Nanobody variants against septation protein SpoVG

The target was the bacterial septation protein SpoVG, with this sequence: MHITEVRITLRNDQKLRAFASITLDDCFVVRGLKVIEGSDRKMFVAMPSKKKTDGTYQDIAHPINNECRTILEDAVLTAYRKEKARQHSVVGSG

The starting nanobody, numbered sequentially along its chain like the target, was: QVQLVESGGGLVQAGGSLRLSCAASGSILYIYQMGWYRQAPGKQRELVAVIQSDGTTKYADSVEGRSTISSDNAKNTVYLQLSSLKPEDTAVYYCNANVYPEDERFRLHQYWGQGTQVTVSS

In silico complex, binder last:
């Protein structure tokens, strides 16, 4: 499995920093990933989920092991940082 | 590996108050949402109150104005304060959490407590 594209939509929100989509092997798209700032300013990637009628959440799509999770998370966070830098147009030092 | 531990249930007279507590323990990466549900005999389980990691809350209409959910993020604990209790509030109250645990951080997990009985007598 190869992540061939990551698209980031930045959010102006304290905790929810972005939405993301990933393209796998140039042929399959997973939408609805979220980039979330957690405790101690650690960044976290949540998988797409739906809110059930009882108010609990269930994943629509997710990795099935931690190795795949790490690959996905690293790709999304790398793209997030790149998009954040590009749109904010840092002049000189950041 | 995440466990939810509930406390604070019991017998109370109508008009009284109770404070329920639920502590999440174990290897927790991120708590997405915590909250309280209840099930009375012969009824389906219903939402009482939830609090999301950003502090956003939602309450069932049946407890509106007489319940408060709050969190202590340092302790991974949520509290439900119920006041002006009615016999209709008699139910088993369950803690629920949607969590990313450290050892299976690849997906969102749902955890339930074993429940605590709240009985409101007239």

All structures here were computed, and each change in binding reflects how a prediction model rated the variant's interface, with nothing measured.

We began in CDR3 with p.Tyr100Trp, and computed binding went down sharply. The binder's Tyr100 had rested against the target's Phe44 and Ala46 and hydrogen-bonded to the backbone of its Met47. Tryptophan is bulkier and has no hydroxyl, so it may have fitted poorly in the loop as it stood, but the model could not place this variant reliably.

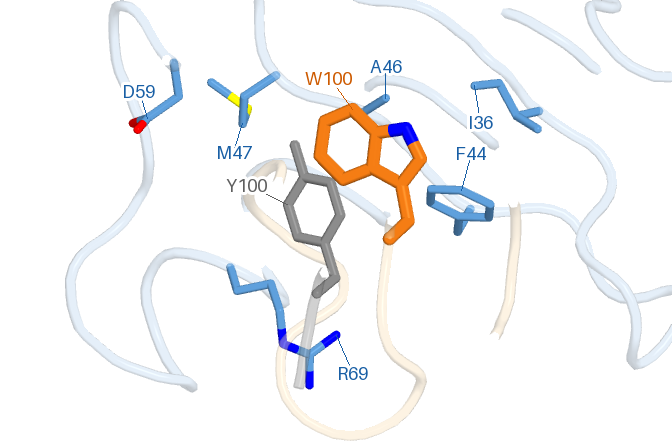
The p.Tyr100Trp site near target Phe44, Ala46 and Met47, with the old side chain gray, the new one orange and target residues blue. Only one of the repeated predictions is pictured each time, with dashes for its possible hydrogen bonds; the discussion ignores those that don't recur across predictions.

Further along CDR3, p.Gln110Ser underperformed the starting design, our incumbent, in silico. Glutamine had both packed against and hydrogen-bonded to the target's Thr56. No dependable pose emerged with serine, which is also polar but perhaps too short to reach that strand residue.

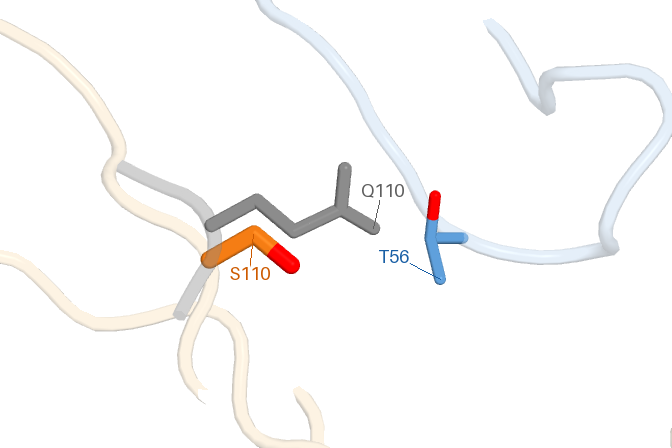
The p.Gln110Ser substitution beside target Thr56.

With p.Tyr100Gln, predicted affinity decreased relative to the incumbent, and the binding geometry was uncertain. Glutamine can form hydrogen bonds, but it lacks the broad ring that tyrosine had laid against the target's Phe44 and Ala46. Losing that surface was a plausible cost.

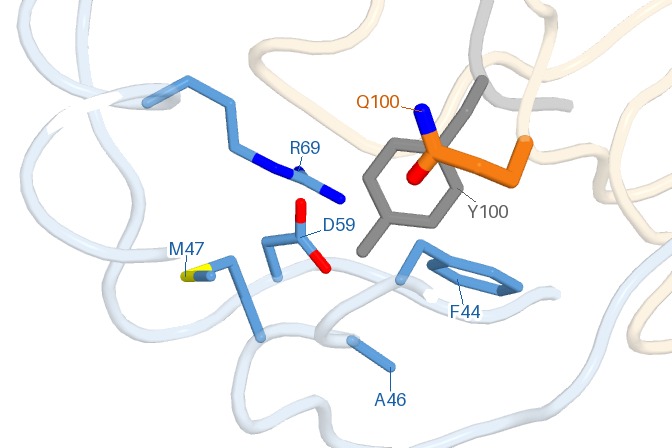
The p.Tyr100Gln substitution with target Phe44, Ala46 and Met47.

The variant p.Arg107Thr came out behind in the prediction. This CDR3 arginine had leaned on His62, in a target loop. With no trustworthy structure for the variant, we could only suspect that threonine, which branches close to the backbone, disturbed the shape of CDR3.

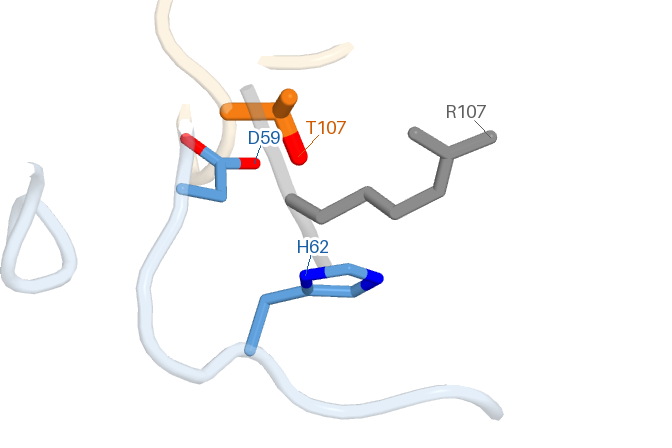
Target Asp59 and His62 around p.Arg107Thr.

At the same position, p.Arg107Ala left computed binding about level with the incumbent's. Alanine still touched the target's His62, so neither arginine's length nor its charge seemed essential. That suggested threonine's difficulty lay in its own shape or polarity. The starting design stayed in place.

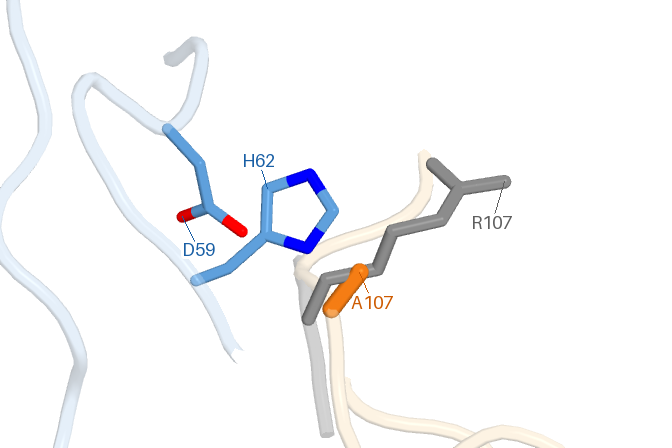
The p.Arg107Ala substitution next to target Asp59 and His62.

The pair p.Tyr30Trp + p.Tyr100Phe was far inferior by the score, and the model settled on no convincing pose. In CDR1, Tyr30 had covered the target's Ile36 and Phe44, and tryptophan would need more room there. Phenylalanine at binder position 100 kept a ring but removed the hydroxyl available for bonding to the target's Met47 backbone. Either substitution, or both, could have been responsible.

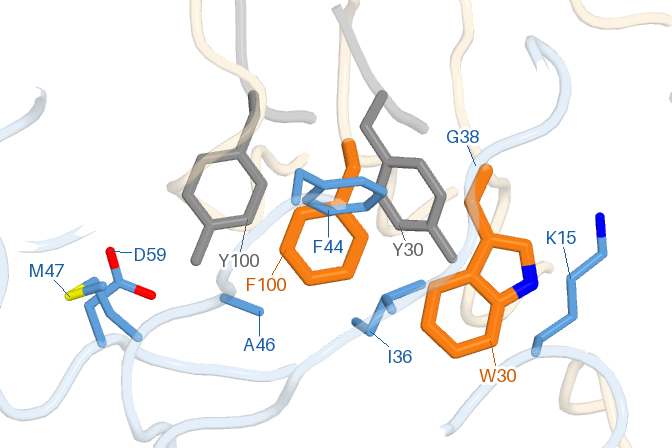
The p.Tyr30Trp + p.Tyr100Phe sites with target Ile36, Phe44, Ala46 and Met47.

Computed binding went down with p.Leu108Val. The incumbent's Leu108, in CDR3, packed against the target's Tyr57 while its backbone hydrogen-bonded to the target's Asp59. Valine is also hydrophobic, but shorter and branched nearer the main chain. It may have met the ring less well, although the pose was too uncertain to tell.

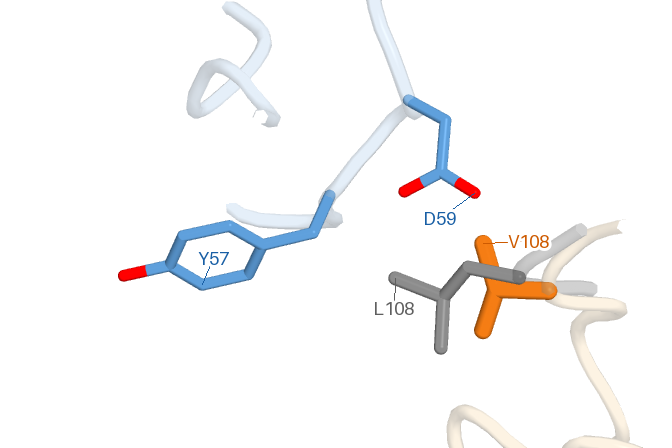
The p.Leu108Val substitution beside target Tyr57 and Asp59.

A larger residue there, in p.Leu108Tyr, underperformed the incumbent by a wide margin in silico, again without a reliable pose. With both a smaller and a bigger side chain faring poorly, the likely reading was that the space beside the target's Tyr57 suited leucine's particular size and shape.

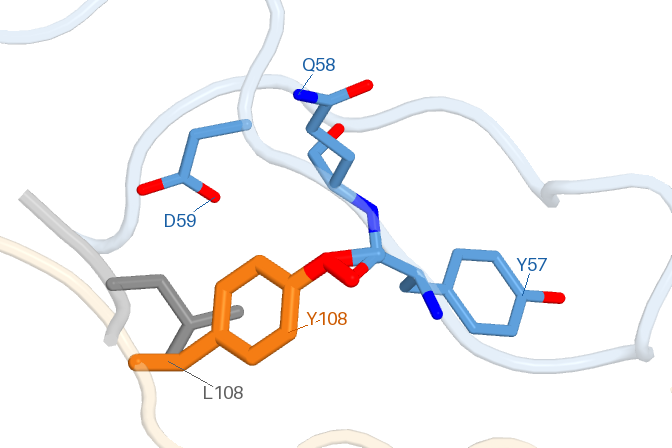
Target Tyr57, Gln58 and Asp59 around p.Leu108Tyr.

Next came p.Tyr100Trp + p.Phe106Met, and predicted affinity increased. Trp100 gave up tyrosine's hydrogen bond to the target's Met47, but kept the packing on Phe44 and Ala46 and extended it to Ile36. The binder's Phe106 had lain along target residues Pro63, Ile64, Asn65, Asn66 and Arg69. Methionine retained Pro63 and Arg69 and reached Val45, Met47 and the helix residues Leu72 and Glu73, while its backbone paired with that of Met47. A flexible, nonpolar chain plausibly suited this region between strand and helix better than a rigid ring.

The interface shifted elsewhere too. In CDR1, the backbones of Ile28 and Leu29 gained hydrogen bonds to the target's Ser39, and Tyr30 met its Lys15. The binder's Tyr32 lost its hydrogen bond to target Lys34, and the binder's Arg105 lost those to target Arg69 and Thr70. Since Trp100 alone had done badly, its effect apparently depended on its neighbors. Met106 was never tried alone, so we could not divide the credit. Both were carried forward in the new incumbent.

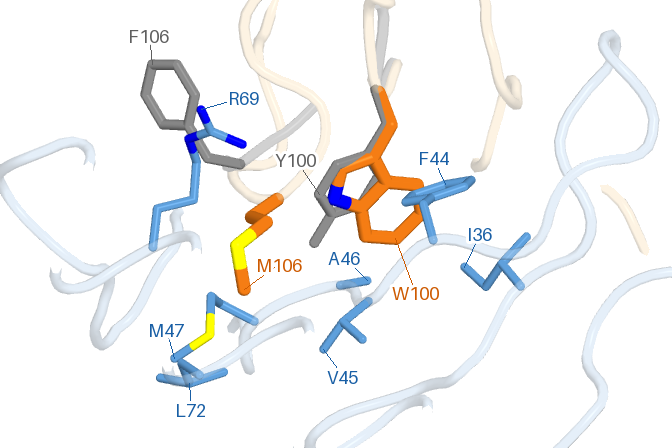
The p.Tyr100Trp + p.Phe106Met sites with target Ile36, Phe44, Val45, Met47 and Leu72, the old binder laid onto the new pose.

In CDR2, p.Lys58Glu outperformed that incumbent in silico. The binder's lysine had sat close to the target's Lys51, putting positive charge beside positive charge. Glutamate formed a salt bridge with it instead. Turning a likely repulsion into an attraction offered a straightforward explanation, and this variant became the incumbent.

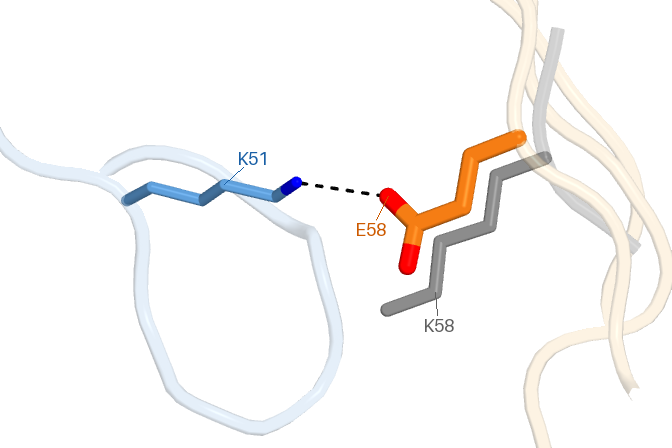
The p.Lys58Glu substitution facing target Lys51.

The variant p.Glu58Tyr was inferior by the score. The salt bridge disappeared, and tyrosine only grazed the target's Lys51. A neutral ring seemed a poor replacement for a complementary charge, so we kept Glu58.

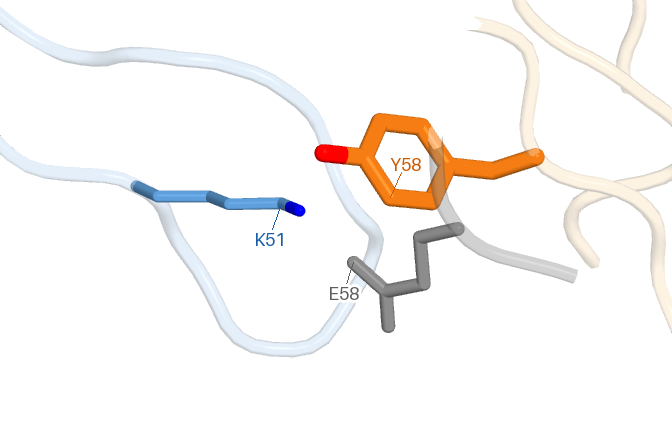
Target Lys51 beside p.Glu58Tyr.

Back in CDR3, predicted affinity decreased steeply with p.Arg105Tyr. Arginine had formed a salt bridge with Glu73 on the target's helix. Tyrosine packed against the target's Phe44, Arg69 and Glu73 and hydrogen-bonded to the latter two, which might have looked like a good exchange. But the charge pair was gone, the binder's Met106 lost touch with Glu73, and the binder's Glu102 came near the target's similarly charged Asp40. Those costs apparently outweighed the added contacts.

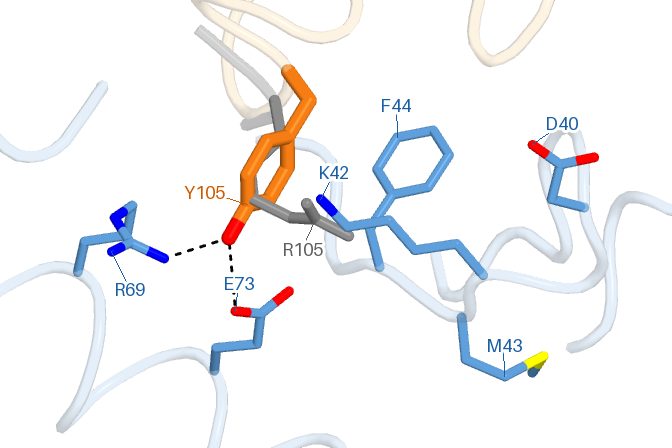
The p.Arg105Tyr substitution among target Asp40, Phe44, Arg69 and Glu73.

The variant p.Leu108Pro came out far behind in the prediction and could not be docked with any confidence. The incumbent's leucine still packed on the target's Tyr57. Proline shortens that nonpolar reach and constrains the backbone, either of which could have upset CDR3. Like valine and tyrosine, it pointed to a close fit for leucine.

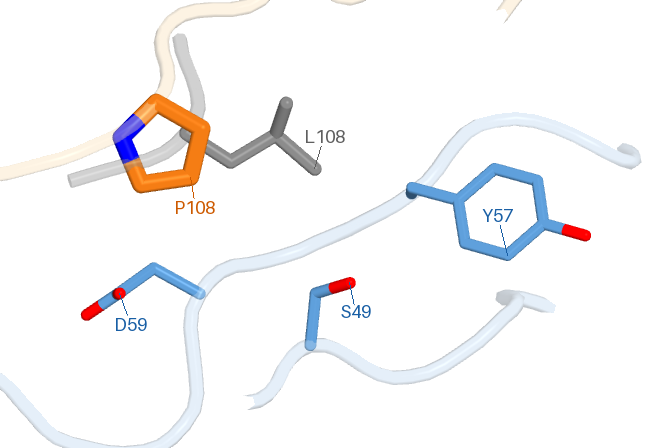
The p.Leu108Pro site with target Ser49, Tyr57 and Asp59, the variant laid onto the earlier design's pose.

With p.Trp100Tyr + p.Arg107Phe, computed binding went down. Tyr100 recovered its hydrogen bond to the target's Met47 backbone and added one to Asp59, but no longer reached Ile36. Phe107 kept arginine's contact with target His62 and dropped the one with Asp59. The binder's Tyr32 gained hydrogen bonds to target Lys34 and Ser49, while its Arg105 approached the target's positive Arg69.

Notably, the binder's Met106 lost its packing on target Val45 and Met47, along with the backbone pairing. This fitted the idea that Trp100 and Met106 worked together, though Phe107 could also have caused the loss. The incumbent stood.

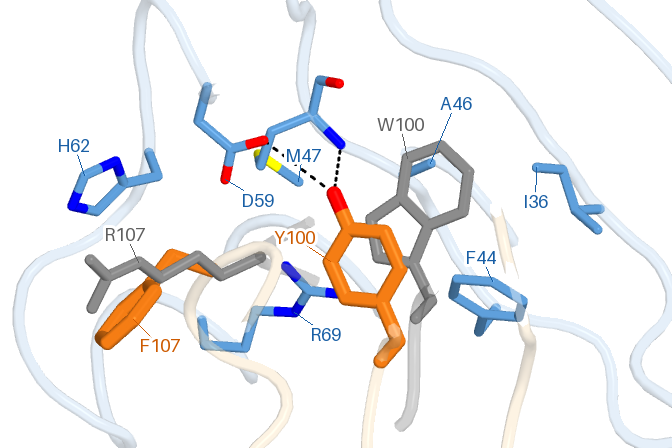
The p.Trp100Tyr + p.Arg107Phe sites with target Ile36, Phe44, Met47, Asp59 and His62.

In CDR1, p.Tyr32Leu was superior by the score and became the incumbent. Both the old and the new side chain packed on the target's Tyr57, so the contacts did not explain the gain. Tyr32 had no hydrogen bond to the target in the preceding incumbent, and a smaller, nonpolar residue may simply have sufficed.

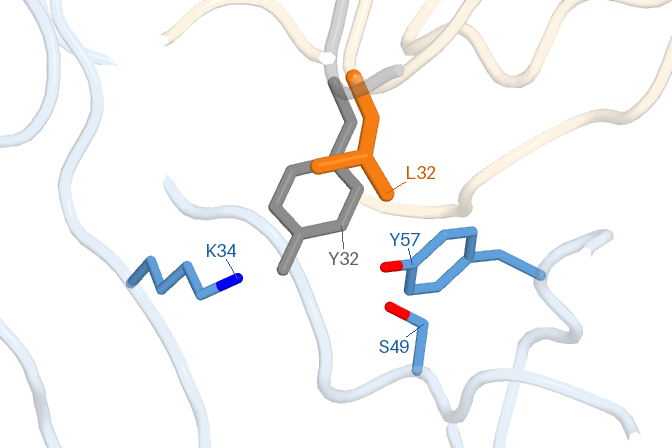
The p.Tyr32Leu substitution with target Lys34, Ser49 and Tyr57.

Predicted affinity hardly moved with p.Arg107Lys. Lysine preserved the positive charge and lay against the target's Asp59 and His62, just as arginine had. It behaved as a conservative exchange, and Arg107 stayed.

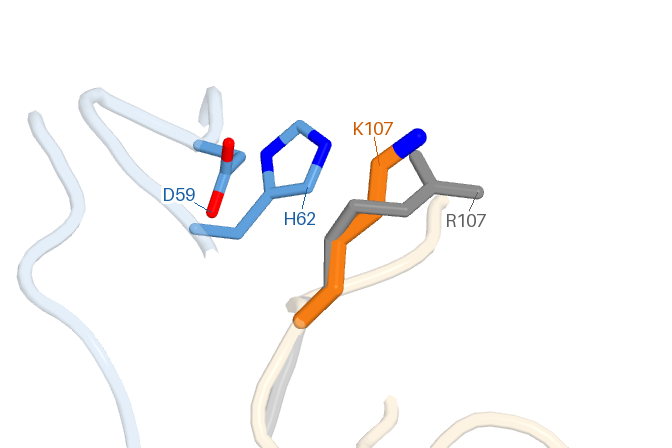
Target Asp59 and His62 alongside p.Arg107Lys.

The variant p.Leu29Tyr underperformed the incumbent heavily in silico. In CDR1, Leu29 had packed on the target's Phe44 and made a main-chain hydrogen bond with the backbone of its Ser39. Tyrosine kept the packing but lost the bond. Farther away, the binder's Met106 parted from target Glu73, and its Arg107 from target Asp59. The larger ring may have displaced CDR1 and shifted the binder as a whole.

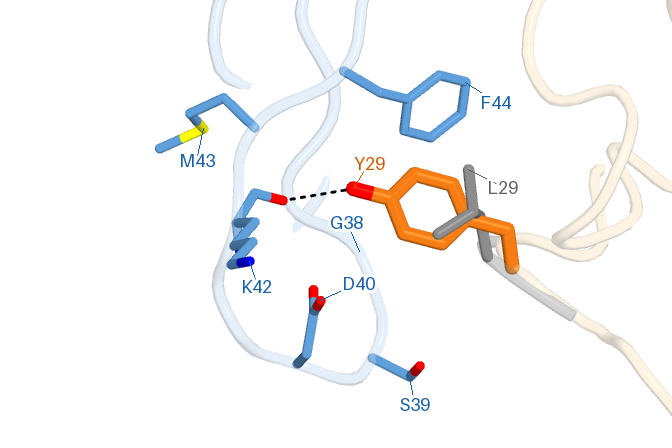
The p.Leu29Tyr substitution near target Ser39 and Phe44.

The best design overall therefore carried p.Tyr32Leu + p.Lys58Glu + p.Tyr100Trp + p.Phe106Met. It came out far ahead of the starting nanobody in the prediction, with a confidently modelled interface.

Its sequence was: QVQLVESGGGLVQAGGSLRLSCAASGSILYILQMGWYRQAPGKQRELVAVIQSDGTTEYADSVEGRSTISSDNAKNTVYLQLSSLKPEDTAVYYCNANVWPEDERMRLHQYWGQGTQVTVSS

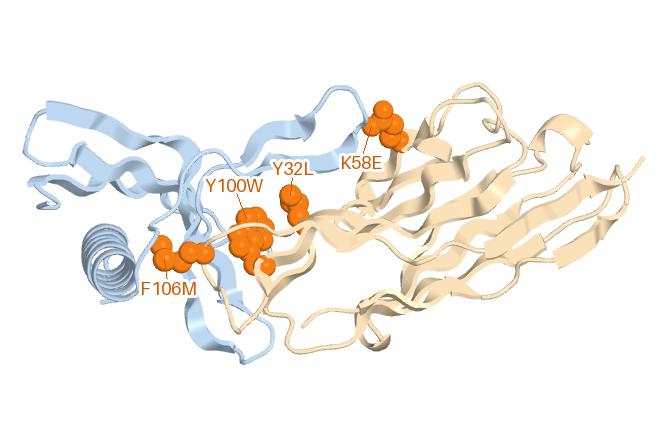
The whole final complex, with the target pale blue, the binder pale orange and side chains that differ from the start as orange spheres.

So what did SpoVG want from a binder? The predictions favored nonpolar coverage of the target's Ile36, Phe44 and Ala46, supplied between them by the binder's Leu29, Tyr30 and Trp100. That tryptophan was favored only alongside the flexible Met106, which reached between the target's strand and helix and paired with the Met47 backbone. The target's Tyr57 was best served by leucines at binder positions 32 and 108, and its Thr56 by glutamine rather than serine at 110. Complementary charges were preferred too, with the binder's Glu58 facing target Lys51 and its Arg105 facing target Glu73. Binder position 107 was more forgiving, accepting alanine or lysine, though not threonine.

The predictions argued against trading either salt bridge for a tyrosine, replacing the binder's Leu108, or enlarging its Leu29 at the expense of the backbone bond to target Ser39. Above all, they favored side chains whose shape and charge suited their neighbors, since extra bulk or extra hydrogen bonds did not ensure better computed binding.